Designing a nanobody against a DUF6922 domain-containing protein

The surface covered by this nanobody is built from helices and adjoining loops, and it displays a proline, an arginine and several aromatic side chains. It belongs to a DUF6922 domain-containing protein from Pseudomonadota, and the sequence shown may be just one domain of that protein.

Target sequence: MESVISSGIRPLFWDVDADRIDLVRNSDFVISRILEWTTPAALDWLEAHYSASRILEVNRSSRSISRRSRDFWNLWYGAAP

Starting nanobody: QVQLQESGGGLVQAGGSLRLSCKASGIDFRYSIVTWYRQAPGKERELVALIFTDDETLTVDSVKGRFTISRDNVQNTVYLEMNNLKPEDTAVYYCNAMSYLRRGTYWGQGTQVTVSS

In silico complex, binder last:
């Protein structure tokens, strides 16, 4: 059984114990972190675990995502301006 | 056709400097997040630095203060200035662009950096 947070993206979770992250309970946190500190590998992982609609919902509502990142992901996913 | 071409790699002594370039055609770096990755033999590819569309940058701790990423939108080129190089910086360095205008993720072929002790 693979770890919930794969080794390739664990560095993005420097301030918590990545082994204790719950992908359902902590989804807002996980999604927000990856959208703000994105890499191609982290985006691939994110899209393998969450739907585009869920990702966009967090992009819209999260206080942890800068305006720059919010605008980028709206354009990336084709959301209305 | 989208192409990213890395250049500027080579052999350098520890403590030395190199500047890598990533020149794009077929996409416009103004609408891209551009990232430098590196991969040493037998290891996973790892993030080095990235530059956002507004020129804000992120650099990983292991190279912070030594590497600087920058963008020249006129030349459609992103640079990685590498100073105080160490043997552990030895890797193939890859440029990646995530572009929303010509939506996609694009990779260069890589440029070898070798730092001898």

Residues are numbered sequentially along each chain, with no antibody numbering scheme. All structures and outcomes here are computed predictions, and real binding may differ.

1. The nanobody's F52, in CDR2, lies against the target's R68, so what does F52→H do? The substitution is predicted to improve binding and is carried forward. Histidine keeps the contact with R68 and also meets the target's F72. Nearby, the nanobody's L50 gains a contact with target W37, and its L58 gains one with target W14. The smaller, more polar ring may let CDR2 settle closer to the surface.

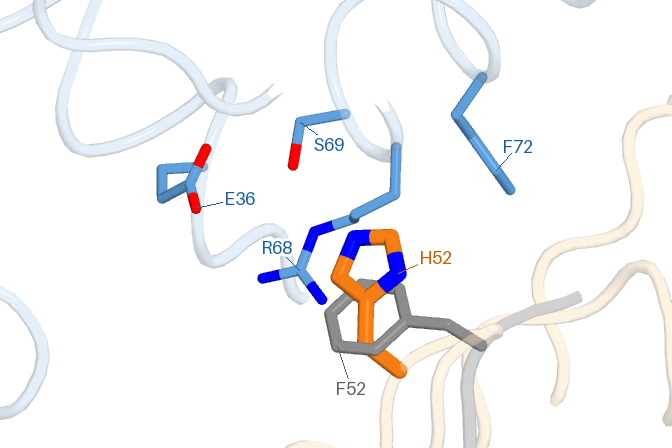
F52→H, with the old side chain in gray, the new one in orange, and target residues E36, R68, S69 and F72 in blue. Here and below, any dashes link polar atoms that lie close in one sampled model; the discussion ignores those that don't recur across predictions.

2. In CDR1, I33 rests on the target's F72: how does I33→M fare? This candidate is a poorer predicted binder than the best design so far, so isoleucine stays. Methionine still touches F72 and reaches target T38 as well, but among other shifts, the nanobody's R103 loses its hydrogen bond to the backbone of target W76. A compact, branched side chain probably fits here better than a long, flexible one.

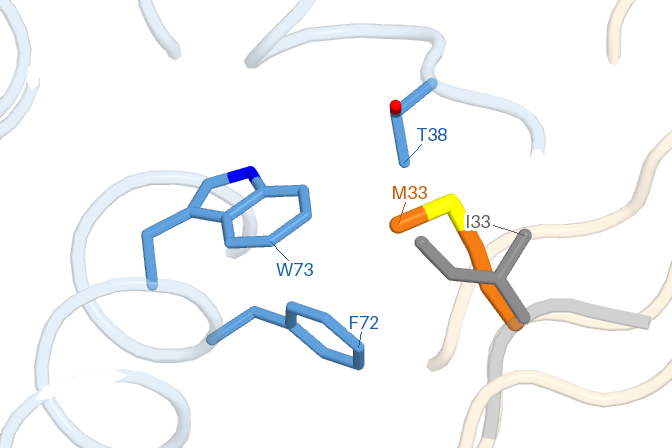
I33→M beside target residues T38, F72 and W73.

3. What follows from Y100→L, at a CDR3 position that contacts the target's F72, L75 and W76? The change is predicted to be tolerated, with no clear gain, and tyrosine is retained. Leucine touches the same residues, while the nanobody's M98 picks up target W73. This patch seems to need hydrophobic cover, with no particular demand for a ring or a hydroxyl.

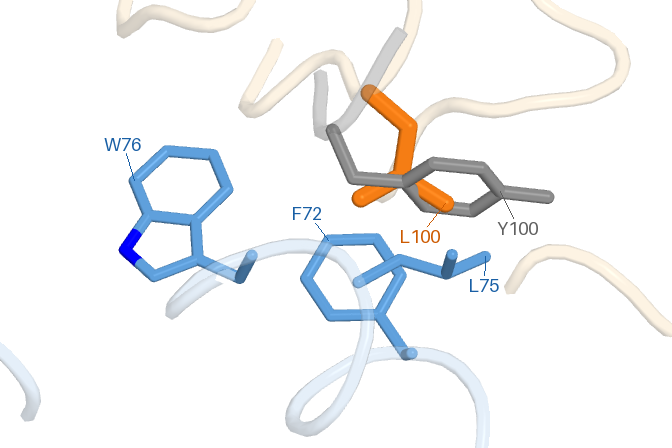
Y100→L with the target's F72, L75 and W76.

4. R103 in CDR3 leans on the target's W76 and forms a hydrogen bond to its backbone, so what is the effect of R103→F? Predicted binding is about the same, and arginine remains. Phenylalanine gives up the hydrogen bond, stays against W76 and extends to A79, A80 and P81 at the end of the target chain. The added nonpolar contact may roughly repay the lost bond.

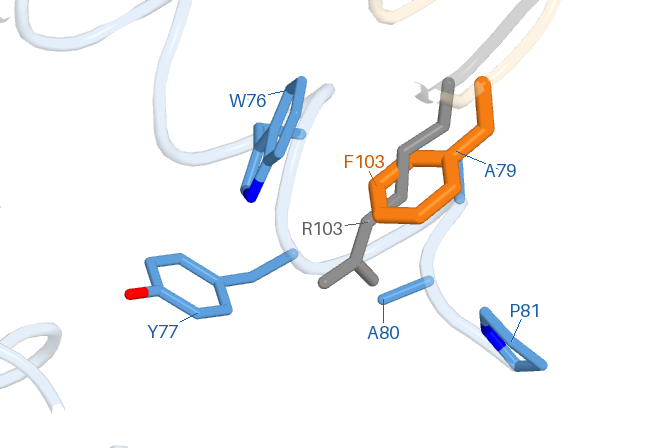
R103→F near target residues W76, Y77, A79, A80 and P81.

5. The nanobody's E56, in CDR2, forms a salt bridge with target R68 and touches target W37, but sits near the like charge of target E36. How does E56→V change the balance? It is predicted to impair binding and is dropped. Valine makes only a packing contact with R68, and the nanobody's L58 loses target W14. The salt bridge and surrounding packing appear to outweigh any repulsion from E36.

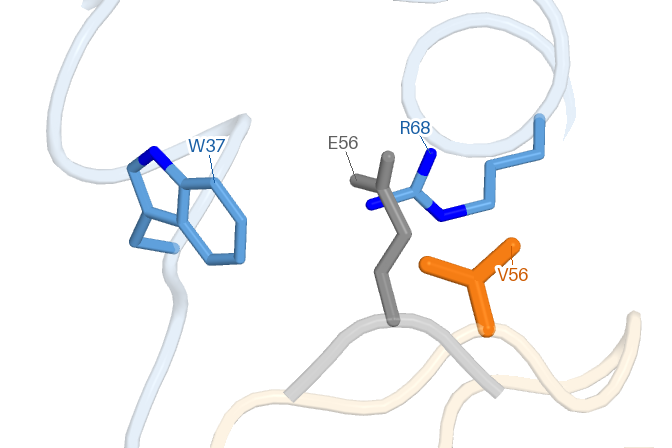
E56→V alongside the target's W37 and R68.

6. What happens with H52→D, where the nanobody's histidine contacts target R68 and F72? The candidate is inferior by the score, and histidine is kept. Aspartate forms a salt bridge with R68 but loses F72, and the nanobody's D54 and E56 both lose their own salt bridges to R68. Another acid probably competes for an arginine that already has partners.

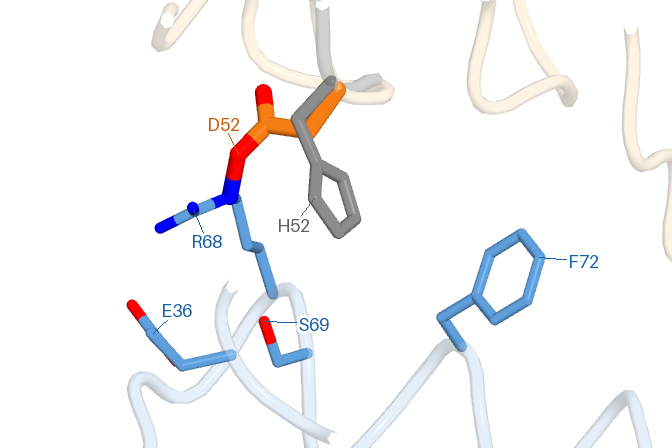
H52→D among target residues E36, R68, S69 and F72.

7. T53 in CDR2 touches the target's F72: what does T53→I bring? The substitution is predicted to be neutral, so threonine stays. Isoleucine contacts F72 just as threonine does. Both side chains branch close to the backbone, and the result suggests that neither the hydroxyl nor the extra nonpolar bulk matters much here.

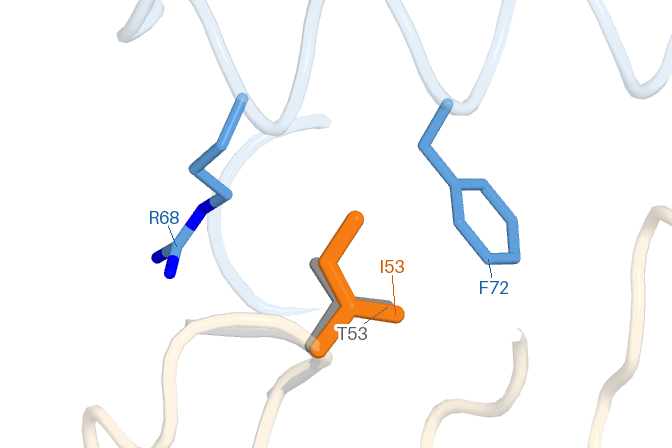
T53→I next to the target's R68 and F72.

8. The nanobody's T105, in CDR3, only grazes target P40 and W76, so how does T105→S compare? This candidate is predicted to bind more tightly and becomes the best design so far, with H52 already in place. Serine keeps just a faint contact with P40. Removing a methyl group might ease the fit of the loop, but the contacts do not explain the gain.

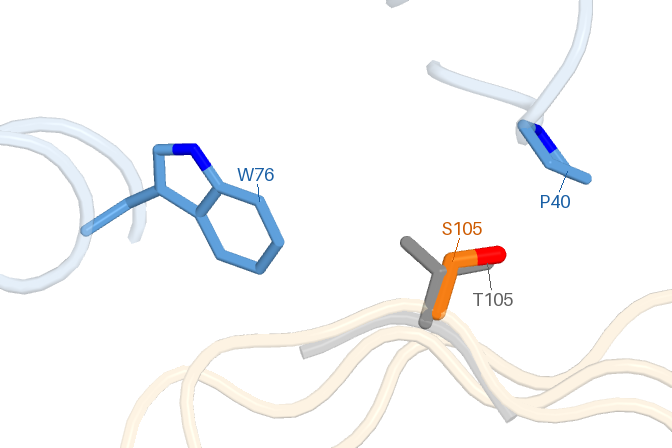
T105→S with target residues P40 and W76.

9. With the nanobody's H52 still lying against target R68 and F72, what comes of H52→Y? It is predicted to be damaging and is not adopted. Tyrosine contacts the target's W37 and R68 and forms a hydrogen bond to the backbone of its T38, but leaves F72. Other contacts rearrange: the nanobody's R103 gains a salt bridge with target E47, while framework residues Y37 and L47 lose their hold on target T39. The larger ring may displace the binder, which would fit histidine's advantage over phenylalanine too.

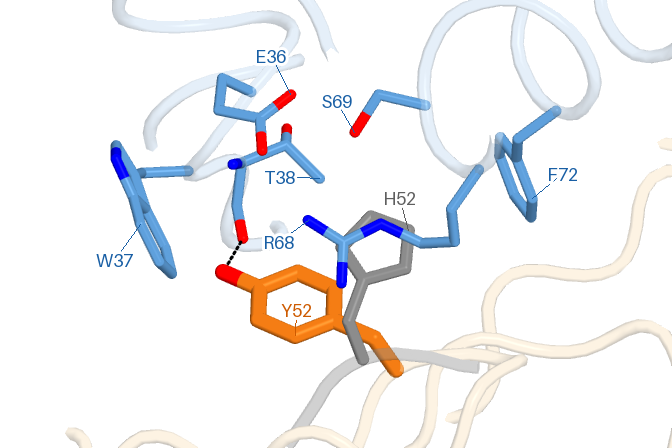
H52→Y amid the target's E36, W37, T38, R68, S69 and F72.

10. D54 in CDR2 sits against the target's R68 in a salt bridge, so where does D54→S lead? The candidate is predicted to bind more weakly, and aspartate is retained. Serine still touches R68 and forms a hydrogen bond with it. A neutral hydroxyl apparently cannot replace the attraction between opposite charges.

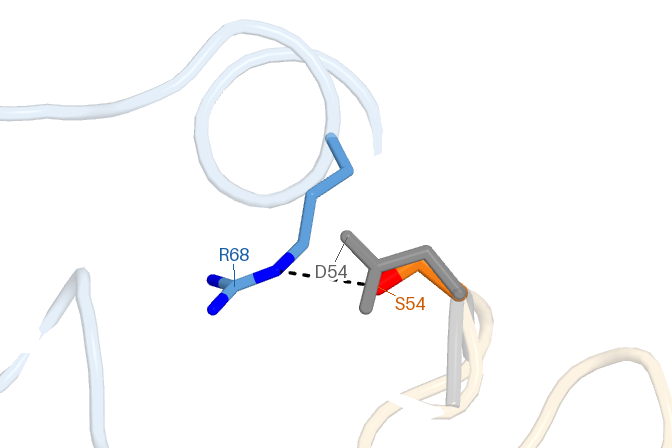
D54→S beside the target's R68.

11. How does the design respond to L58→V, at a CDR2 position that spans the target's W14 and W37? It becomes a far poorer predicted binder, so leucine stays. Valine keeps W37 but no longer reaches W14. Since both side chains are hydrophobic, the likely issue is length: leucine's extra carbon lets it bridge the tryptophans.

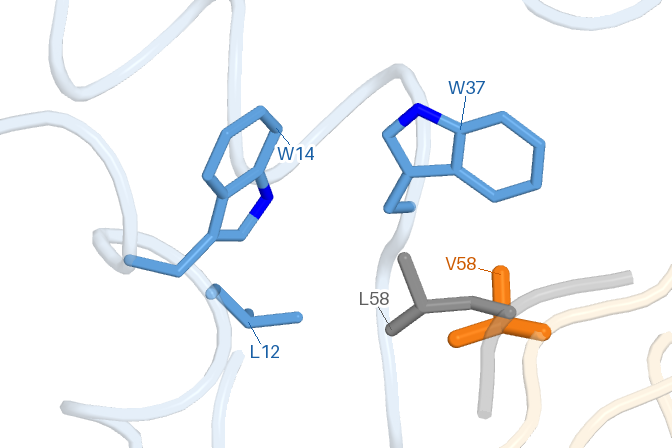
L58→V with target residues L12, W14 and W37.

12. M98 in CDR3 lies among the target's T38, T39, P40, L43 and W76: what does M98→L do there? The substitution is predicted to be advantageous and joins H52 and S105 in the best design so far. Leucine keeps all of these contacts except T39. With no new partner to account for the gain, a plausible reason is that a branched, less flexible side chain fills this hollow at a lower cost in lost motion.

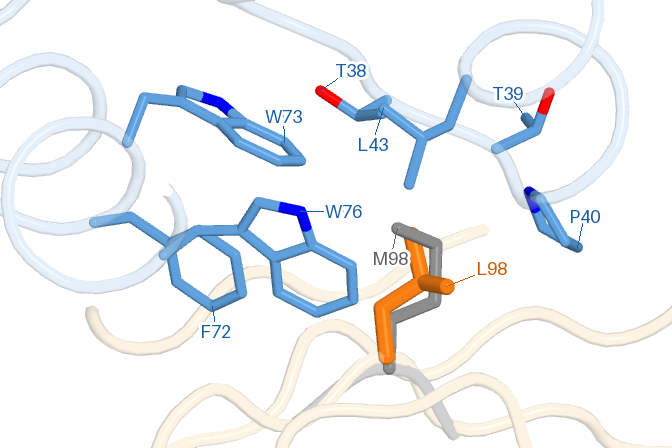
M98→L among the target's T38, T39, P40, L43, F72, W73 and W76.

13. What is the result of I33→N, where the CDR1 isoleucine rests on target F72? It is predicted to impair binding severely and is discarded. Asparagine loses F72 and only brushes target T38. Despite some new contacts elsewhere, the nanobody's T35, H52 and L98 lose target P40, F72 and L43, respectively. Together with the methionine result, this suggests that position 33 needs both nonpolar character and a compact shape.

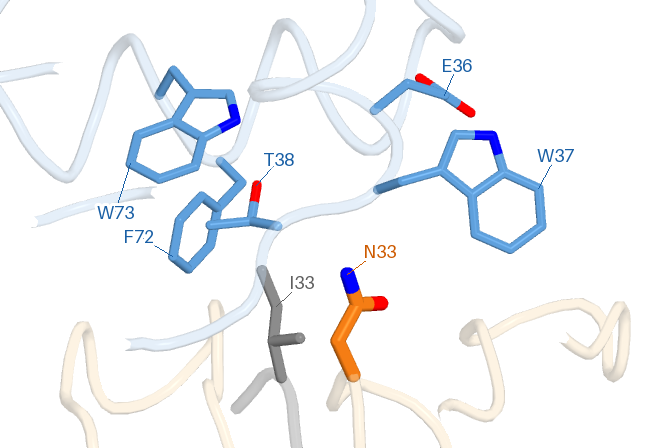
I33→N near target residues E36, W37, T38, F72 and W73.

14. The nanobody's L98 now contacts target T38, P40, L43 and W76, so how does L98→E fare? This candidate is far inferior by the score, and leucine is kept. The prediction yields no reliable bound arrangement, so no contacts can be assigned to glutamate. Burying a charge in a largely hydrophobic hollow that accepts methionine and leucine is the probable cost.

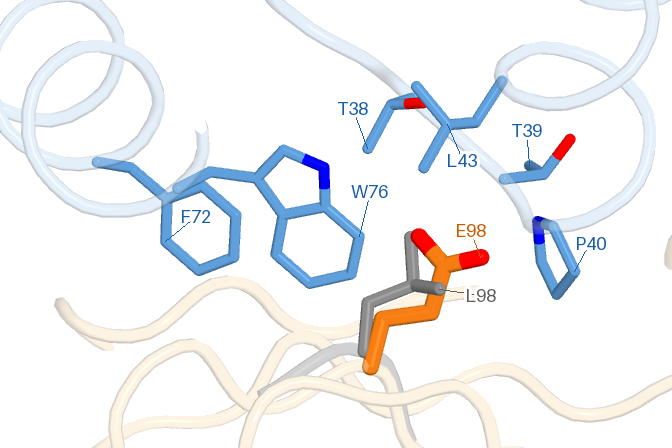
L98→E with the target's T38, T39, P40, L43, F72 and W76.

15. S105 in CDR3 makes only glancing contact with target P40: what does S105→T do now that the nanobody carries L98? Restoring threonine gives a poorer predicted binder, so serine remains. Threonine touches P40 just as lightly, but L98 loses target W76. The preference for serine thus holds with either methionine or leucine at position 98, perhaps through an indirect effect on loop shape.

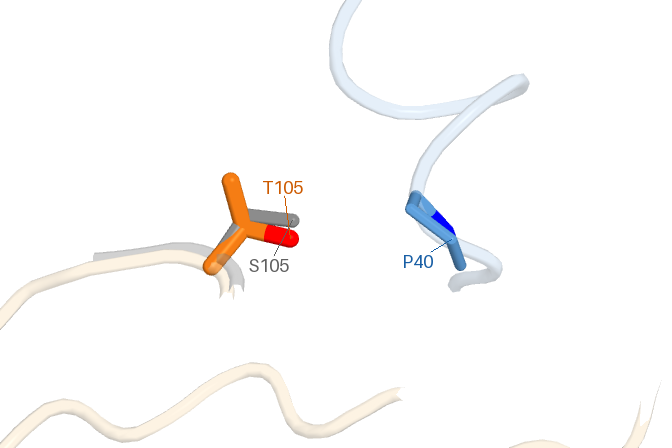
S105→T next to target residue P40.

16. And what of G104→V, at a CDR3 glycine that just skims the target's W76? The candidate is predicted to bind more weakly, and glycine stays. Valine hardly touches W76 either, while the nanobody's L98 loses target P40 and gains target F72 and W73. Glycine permits backbone shapes that valine resists, so the substitution may reshape the loop and move L98.

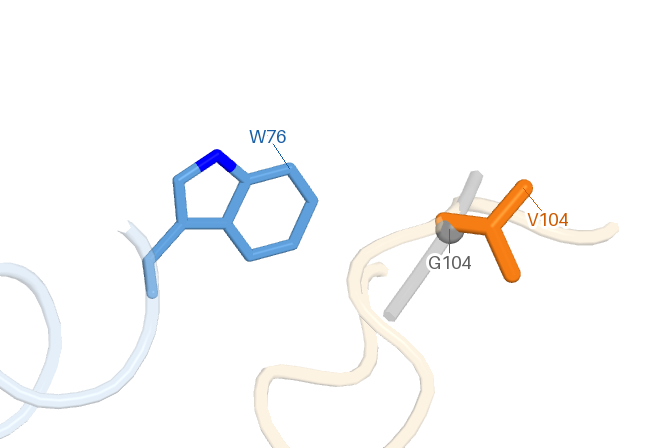
G104→V beside the target's W76.

The best design overall carries F52→H, M98→L and T105→S. It is a far better predicted binder than the starting nanobody, and its interface is modelled with confidence.

Final nanobody: QVQLQESGGGLVQAGGSLRLSCKASGIDFRYSIVTWYRQAPGKERELVALIHTDDETLTVDSVKGRFTISRDNVQNTVYLEMNNLKPEDTAVYYCNALSYLRRGSYWGQGTQVTVSS

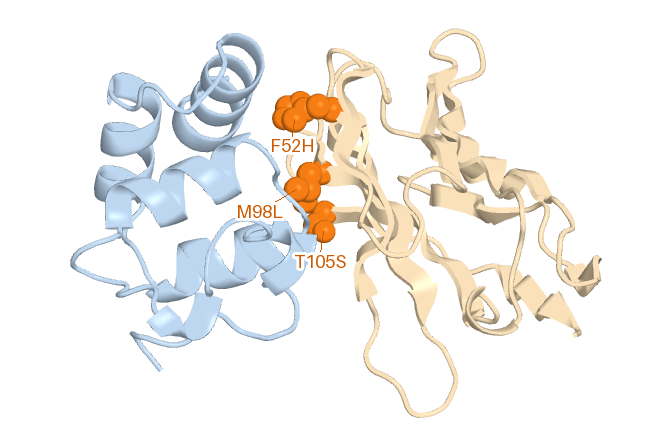
The final complex, with the target in pale blue, the nanobody in pale orange and the side chains that differ from the start as orange spheres.

Against this target, the predictions favor hydrophobic side chains of well-matched size at nanobody positions 33, 58 and 98. Isoleucine at 33 covers target F72, leucine at 58 spans target W14 and W37, and leucine at 98 fills the hollow lined by target T38, P40, L43 and W76. The nanobody's Y37, L47 and W107 add framework contacts around target T39 and P40, although no candidate tests them.

Around the target's R68, the favored arrangement is histidine at nanobody position 52, which also reaches target F72, with acidic side chains at 54 and 56. In CDR3, glycine at 104 and serine at 105 are preferred despite making little contact. Positions 53, 100 and 103 look more forgiving, each accepting the one hydrophobic replacement tried.

The largest predicted losses come from a polar residue at 33, a shorter one at 58 and a charged one at 98. The predictions also argue against methionine at 33, an acid or a larger ring at 52, removing the charge at 54 or 56, and added bulk at 104 or 105.